# Mutating a nanobody against Otu1, the putative ubiquitin thioesterase of Schizosaccharomyces pombe

The nanobody covered a surface of Otu1 made mostly of loops, with parts of helices and strands, where acidic and basic side chains lay among aromatic and aliphatic ones. All structures were predicted, and each effect came from comparing computed interfaces, with nothing measured.

Target sequence: MSSLRLRLKYENQSAVETVEANATVGSFLDLVAAKFSLPRNSIALKFGFPPQDIPLVNSDVPLSTLVSSGQQILVLKNAATSFSTNEPAKPPIPNAATKPTFPPQTEISNPPAVSHQSKNTSQDPPYVSTPIGDIALRVMPDDNSCLFRALSKPLGFSPYELREIVANQVLSNPDIYSTAILGKPSIEYASWIRKETSWGGYIELSILSSHFGVEICSVDVKTGRVDSYNPQPATGQRTYIVYSGIHYDLAALAAVLWDTDVDVVLFDASDVTITPYVQQLASLLKNMHYYTDTASFSIRCTICGTGLVGEKDATAHALATGHTQFGEY

Starting nanobody: DVQLVESGGGLVQPGGSLRLSCAASGFTFSHYDVGWFRQAPGKEREFIGAISGGGSYTYYAVSEKGRFTISRDNSKNTLYLQMNSLRPEDTAVYYCAADFGTSYEWRSPTEYDYWGQGTLVTVSS

Computed backbone of the complex, before any changes:
Amino acid sequence: MSSLRLRLKYENQSAVETVEANATVGSFLDLVAAKFSLPRNSIALKFGFPPQDIPLVNSDVPLSTLVSSGQQILVLKNAATSFSTNEPAKPPIPNAATKPTFPPQTEISNPPAVSHQSKNTSQDPPYVSTPIGDIALRVMPDDNSCLFRALSKPLGFSPYELREIVANQVLSNPDIYSTAILGKPSIEYASWIRKETSWGGYIELSILSSHFGVEICSVDVKTGRVDSYNPQPATGQRTYIVYSGIHYDLAALAAVLWDTDVDVVLFDASDVTITPYVQQLASLLKNMHYYTDTASFSIRCTICGTGLVGEKDATAHALATGHTQFGEY
Amino acid sequence: DVQLVESGGGLVQPGGSLRLSCAASGFTFSHYDVGWFRQAPGKEREFIGAISGGGSYTYYAVSEKGRFTISRDNSKNTLYLQMNSLRPEDTAVYYCAADFGTSYEWRSPTEYDYWGQGTLVTVSS
Repeated sequence: MSSLRLRLKYENQSAVETVEANATVGSFLDLVAAKFSLPRNSIALKFGFPPQDIPLVNSDVPLSTLVSSGQQILVLKNAATSFSTNEPAKPPIPNAATKPTFPPQTEISNPPAVSHQSKNTSQDPPYVSTPIGDIALRVMPDDNSCLFRALSKPLGFSPYELREIVANQVLSNPDIYSTAILGKPSIEYASWIRKETSWGGYIELSILSSHFGVEICSVDVKTGRVDSYNPQPATGQRTYIVYSGIHYDLAALAAVLWDTDVDVVLFDASDVTITPYVQQLASLLKNMHYYTDTASFSIRCTICGTGLVGEKDATAHALATGHTQFGEY
Repeated sequence: DVQLVESGGGLVQPGGSLRLSCAASGFTFSHYDVGWFRQAPGKEREFIGAISGGGSYTYYAVSEKGRFTISRDNSKNTLYLQMNSLRPEDTAVYYCAADFGTSYEWRSPTEYDYWGQGTLVTVSS
């Protein structure tokens, strides 16, 4: 009698389980629910690379048709909802193709927060408690790809892939992305934005919003201003990034502050309550002085990236370097 | 089929050096960030460092700064870990891992979805 030996991974727990060769997806789901003490309808399972959902709606399917012995199964808790076993699986949201997408309409409202601090560390991310749960800052690595890293999870593509999408859109639409708009010819801009050392800004946000049909809201920490990039056509989804002057981070609804795997990063664009909650997070961040004051850098050279203070500085830079293309900082 | 295969582990004396390799196949290596982790007996997996897809940015655990160097050769689809001034407490299984854009905290092993099998490094006199 053959069996499958699988490595189960749930948060900081790992276990090797042996299941019968004839085990179904349904019986395996029951085993996982019992093993980790999770509600059966809160569980999502992923396998392989890129990680793919195990379809749970077809509970009679033999597990052995989907996975092989020795593979790792990622066990995820959907923190936002109870998932009815009688509902068909929702189709993936088109622009989040690699992430299992559970509707954010789940019961996100929590009892009033009794603590703003994680019980696990003094190094919890900044967050605000709201009636729908904790809105937390997910800090991106400190490099020039931070915009693309912040958007990778909501849009479902790596920073490299997002840069390629931008470059291809620029090249495919030269009438829209002219030298006047880009500050350089579209071919040169496309080559430049493909480099992982090139910092992305509003042009990239506009392109990515329209390409994926996702509204992107950038919330400025210093001013509280919300810049909305509205796609046409729209999928009805919205994501929030937090701009701190020279860095982008992601705002997430965190069911578990220390577990980014169960974050909600896509919201219903018609939900008018989320933007004010992210603005509360921005206000907290402002009070923590979590921003770089770029008022002294009102413009930048789009050729070398140098930050410049006013038109006198731009003129001096142009005389010194020969660079005459400038954009807002 | 995606594979990450570590090699170069073995027995080394304290104060010695070792270079680990991780051969990648089944995906476009240069598109993704990759990192090194280790797990000593009875301990949790520990972040060592990571390198961006193009290799322009490297990040290290504070405790490993200055002794270990991460590099990649995208023409060979290979990730490297150069370890110098090795100590007995560096004895562990060393893993490479890939971040496919579903993670934004690459210091945590729970944020990496694909892993190699590991290579054992033993530092002993």

Numbering runs sequentially along each chain and follows no antibody scheme. Mutations were always in the nanobody, and "the template" means the best design so far.

Initially, CDR1 met target Y160 and R149, CDR2 hydrogen-bonded to target E196 and D143, and CDR3 lay against target residues including M140, P141 and T260.

## 1. S103->D/W106->Y

In CDR3, S103 had no stable partner, and W106 rested on target P141. The pair was predicted to be neutral and was dropped. In a different pose, D103 formed salt bridges with target K9 and K153, while Y106 met target S118, P141 and the K119 backbone. Repulsion between D103 and target D261 may have offset these gains.

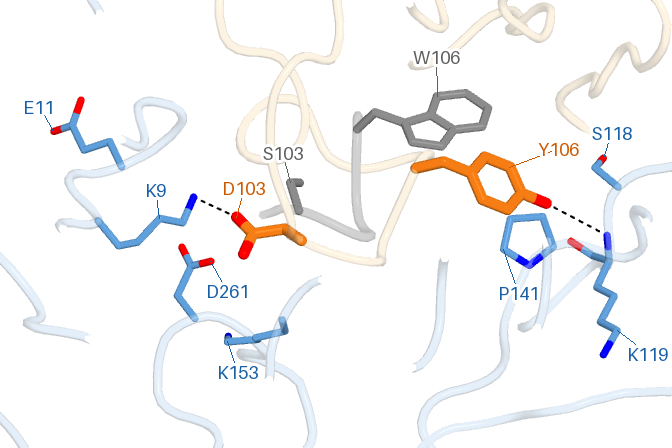
S103->D/W106->Y near target K9, P141, K153 and D261, with old side chains gray, new ones orange and target residues blue. Only one of the repeated predictions is pictured each time, with dashes for its possible hydrogen bonds; a bond that most other predictions lack is treated as absent in the text.

## 2. W106->Y/R107->T/E111->A

Next to W106 on target P141, R107 made no lasting contact. E111, also in CDR3, hydrogen-bonded to target T260 near the like-charged D261. This mutant ranked level with the template, which stayed. Y106 touched target S118 and P141, T107 grazed the S118 region, and A111 lost contact. As the pose shifted, binder E105 took over the bond to target T260, perhaps compensating.

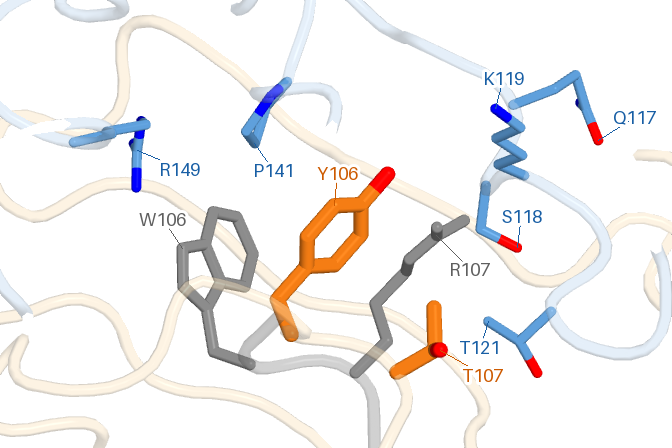
W106->Y/R107->T near target S118, K119, T121 and P141.

## 3. W106->Y/E111->A

The residues touching target P141 and T260 changed again, with R107 left alone. Predicted affinity hardly moved, and the template stood. Y106 again lay against target S118 and P141, and A111 had no partner. Comparison with mutant 2 suggested that R107->T mattered little.

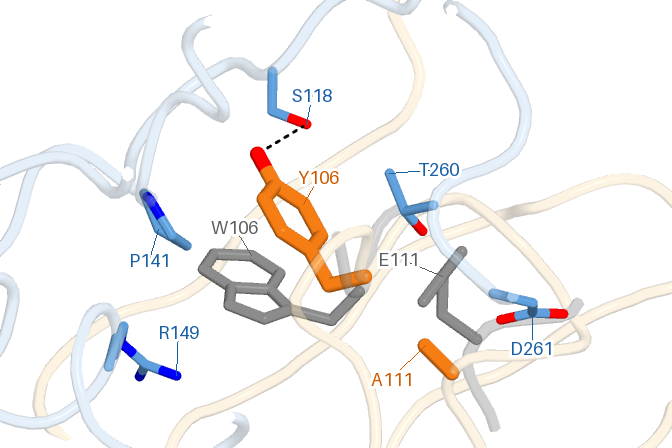
W106->Y/E111->A near target S118, P141, T260 and D261.

## 4. G53->Y/T110->R

G53 in CDR2 only brushed target E196, as T110 in CDR3 did target D261. The mutant outperformed the template in silico and replaced it. In a shifted pose, Y53 packed against target Y160 and E196 and hydrogen-bonded to R163, while R110 formed a salt bridge with target D259. Filling space beside CDR2 and offering a positive charge to an acidic loop could both have helped, but their effects were not separated.

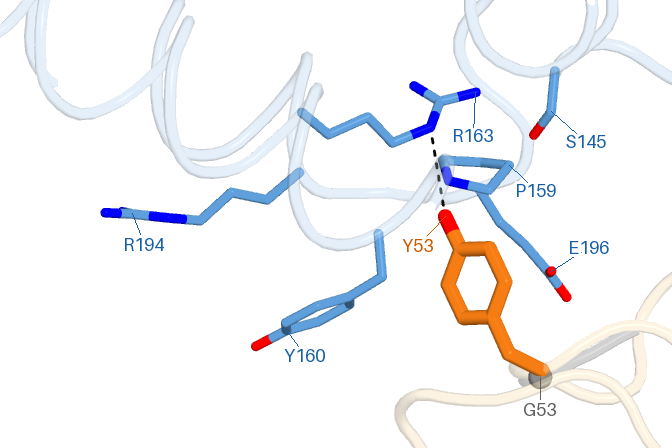
G53->Y near target Y160, R163 and E196, with the old binder laid onto the new pose.

## 5. H31->F/Y53->R

H31 in CDR1 leaned on target Y160 and hydrogen-bonded to it, and Y53 engaged target Y160, R163 and E196. Replacing both was predicted to be strongly deleterious, so the template was kept. The mutant could not be placed reliably. Phenylalanine lacks histidine's hydrogen-bonding groups, and arginine might have been repelled by target R163, but these explanations remained guesses.

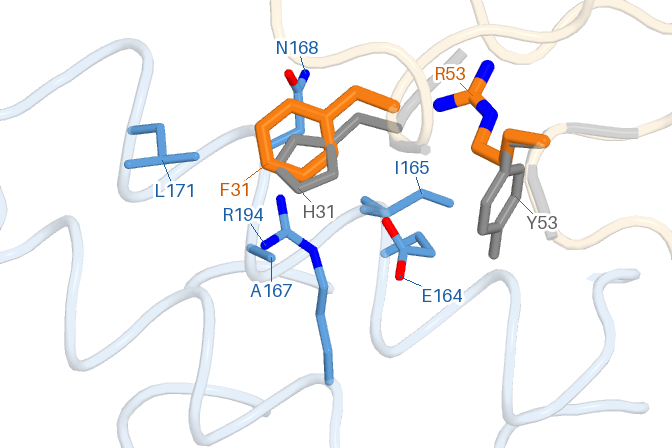
H31->F/Y53->R with target E164, N168 and R194, the old binder overlaid on the new pose.

## 6. S56->Y/Y104->Q

S56 in CDR2 held target E196 through its backbone and hydroxyl. Y104 in CDR3 nestled among target R138, M140, K153, L250 and T260 and hydrogen-bonded to D263. The mutant ranked worse and was discarded.

Y56 lost the side-chain bond to target E196 but reached T197, I303 and Q325. Q104 bonded to the backbone of target R149, yet kept packing only with M140 and K153. New contacts, including some from the framework, apparently failed to make up for the lost serine bond, the lost ring at 104, or both.

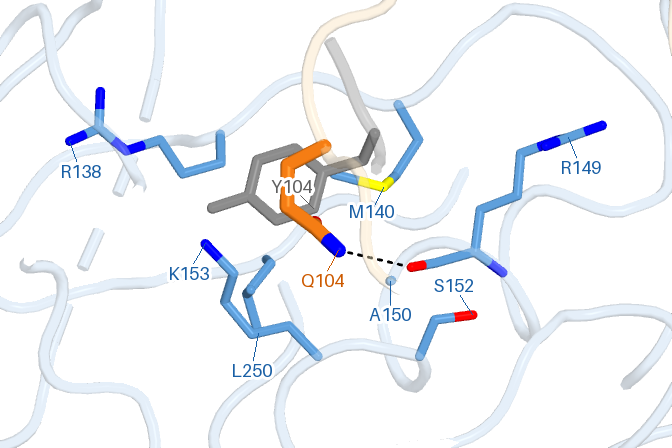
Y104->Q near target R138, M140, K153 and L250, with the old binder superimposed on the new pose.

## 7. W106->F/E111->A

W106 still covered target P141, and E111 still bonded to target T260. Slightly superior by the score, this mutant became the template. F106 preserved the proline contact, while A111 made none. With a shift in pose, binder E105 bonded to target T260 and R110 settled against target D261. A smaller ring seemed sufficient, and removing an acid near an acidic loop may have helped, although E111->A had brought no gain alongside W106->Y.

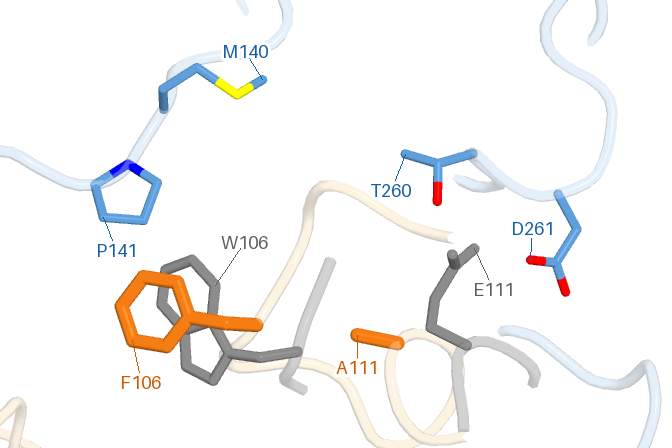
W106->F/E111->A near target M140, P141, T260 and D261.

## 8. Y53->R/G54->N/E105->L

Y53 contacted target P159, Y160, R163 and E196. The G54 backbone bonded to target E196, and E105 to target T260. These mutations were expected to reduce affinity sharply and were not kept. No trustworthy pose emerged, so contacts could not explain the result. Y53->R, shared with mutant 5, was a plausible cause but was not tested alone.

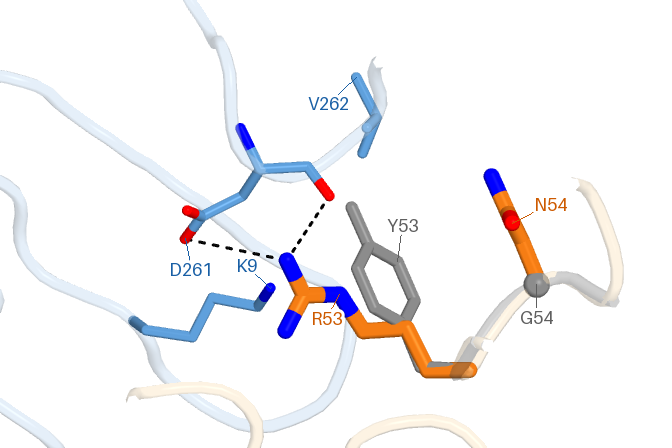
Y53->R/G54->N with target K9, D261 and V262, the old binder overlaid on the new pose.

## 9. D33->E/E64->V/A98->K/F100->R

D33 in CDR1 formed a salt bridge with target R149, and F100 in CDR3 touched target I108. Framework E64 and CDR3 A98 had no regular partners. The combination was predicted to be beneficial and became the template.

E33 retained the bridge, while V64, K98 and R100 made no persistent contact. The pose shifted, bringing binder T102 onto target F157 and breaking the bond between E105 and target T260. The contacts did not clearly explain the gain, which may have come indirectly from the positioning of CDR3.

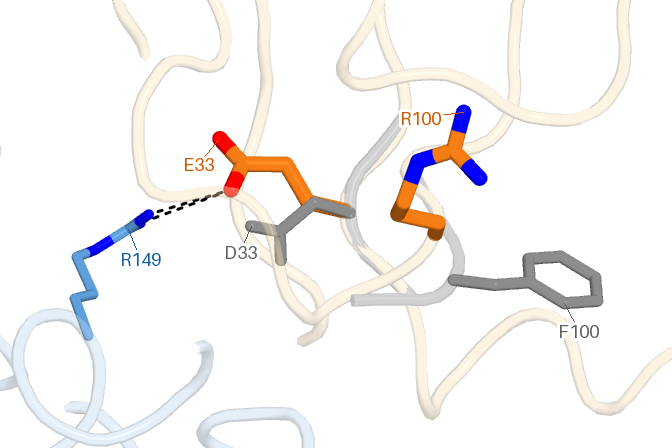
D33->E/F100->R with target R149, the old binder laid onto the new pose.

## 10. E33->D/V62->D

E33 paired with target R149, whereas framework V62 had no consistent contact. The ranking was essentially unchanged, and neither mutation was adopted. D33 made the same salt bridge and D62 found no partner, suggesting that either acid suited position 33.

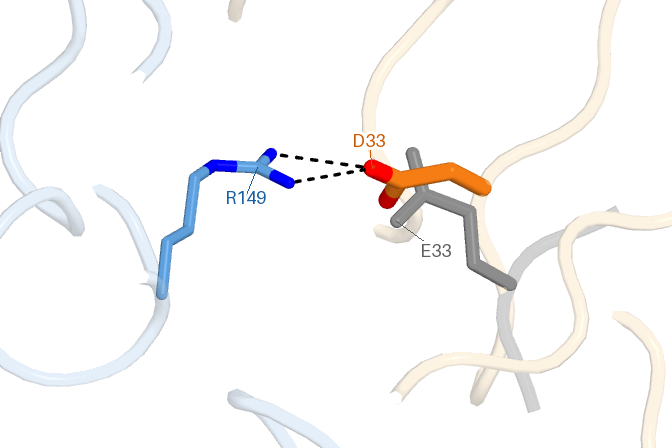
E33->D beside target R149.

## 11. Y53->N/Y57->L/E105->N

Y53 lay against target Y160 and E196. Y57, also in CDR2, covered target D143, E196 and T197 and hydrogen-bonded to N144, while E105 skimmed target T260. The mutant underperformed badly in silico and was rejected.

N53 still touched target Y160 and made a backbone bond to E196, but L57 kept only target D143. N105 bonded to the backbone of target G327 and E328. Losing the broad tyrosine rings and the bonds to target N144 probably outweighed the new contacts.

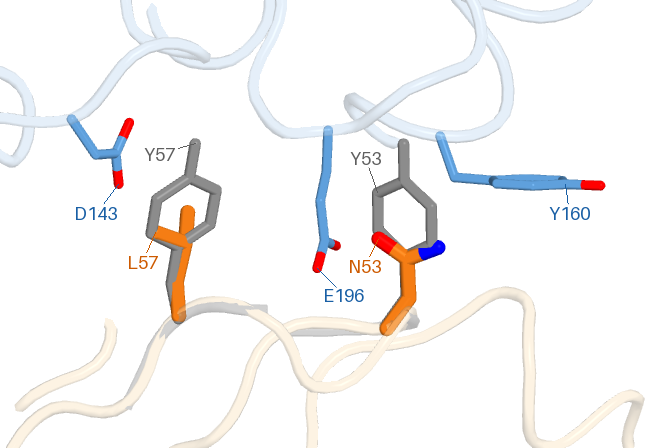
Y53->N/Y57->L near target D143, Y160 and E196, with the old binder overlaid on the new pose.

## 12. E33->D/G54->E/V62->D

E33 bridged to target R149, the G54 backbone bonded to target E196, and V62 was unengaged. The predicted effect was neutral, leaving the template in place. D33 kept its bridge and D62 stayed free, while binder R110 lost its packing against target D261. E54 preserved the backbone bond and added contact with target E196, possibly balancing the repulsion between the two acids.

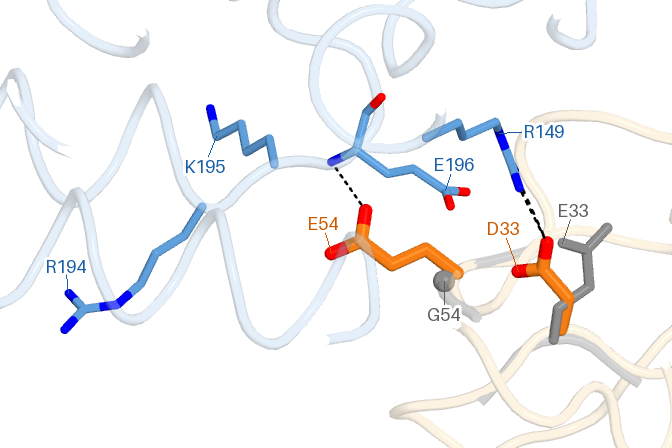
E33->D/G54->E near target R149, K195 and E196.

## 13. V62->D

V62, without a stable target contact, was mutated alone. The mutant ranked about the same and was not carried forward. D62 formed a salt bridge with target K99, but its absence from mutants 10 and 12 suggested a marginal interaction.

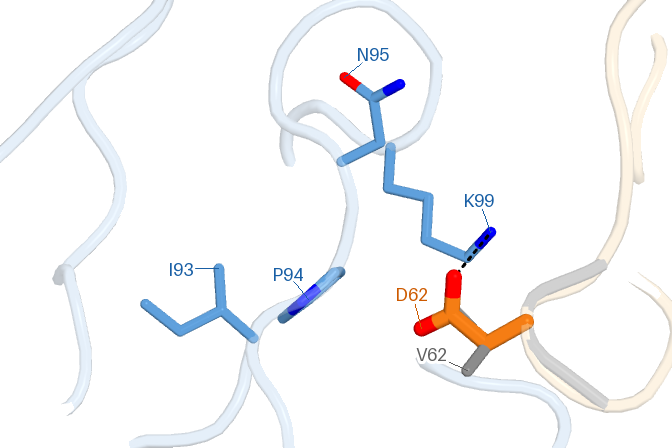
V62->D near target K99, with the old binder superimposed on the new pose.

## 14. S56->R/Y57->H/F106->M

S56 bonded to target E196, Y57 spanned target D143, N144, E196 and T197, and F106 rested on target P141. This mutant was inferior by the score and was set aside. R56 kept the backbone bond to target E196 but lost the side-chain bond and formed no salt bridge. H57 retained only target D143 and N144, while M106 still met target P141. The contact losses pointed toward CDR2, though no mutation was isolated.

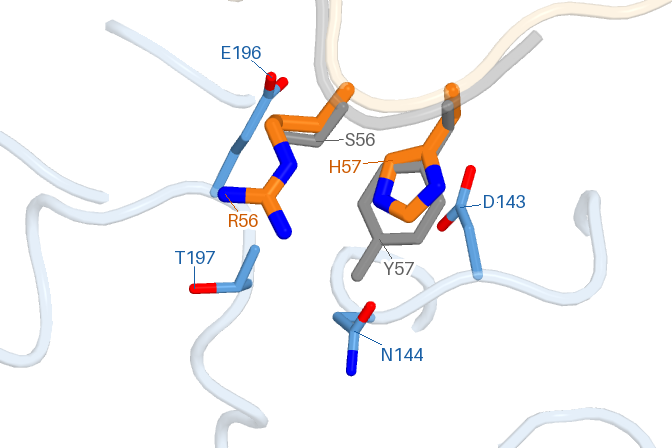
S56->R/Y57->H near target D143, N144, E196 and T197.

## The final design and what the predictions favored

Mutant 9 was best overall, ranking far better than the start, with a confidently predicted interface. It carried D33->E/G53->Y/E64->V/A98->K/F100->R/W106->F/T110->R/E111->A.

Final sequence: DVQLVESGGGLVQPGGSLRLSCAASGFTFSHYEVGWFRQAPGKEREFIGAISYGGSYTYYAVSVKGRFTISRDNSKNTLYLQMNSLRPEDTAVYYCAKDRGTSYEFRSPRAYDYWGQGTLVTVSS

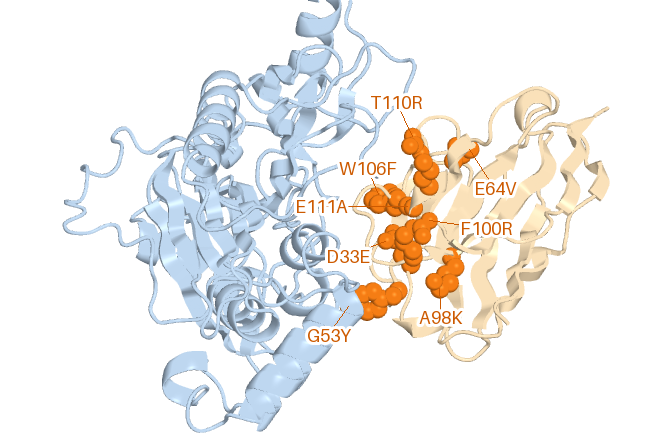
The final complex, with the target pale blue, the binder pale orange and side chains that differ from the start as orange spheres.

The predictions favored a CDR2 that surrounded target E196 with hydrogen bonds from S52, S56 and the backbone of residues 54 to 56. Tyrosines flanked it, with Y53 on target Y160, and Y57 and Y59 along the target's D143 loop. In CDR1, H31 bonded to target Y160, and either acid at 33 paired with target R149.

In CDR3, the favored designs had T102 against target F157, Y104 in the patch around target M140, an aromatic ring at 106 on target P141, and R110 by the acidic target residues D259 and D261.

The predictions argued against arginine at 53, bulky residues at 56, and replacing H31 or the tyrosines at 53, 57 and 104, although each warning came from combined mutations.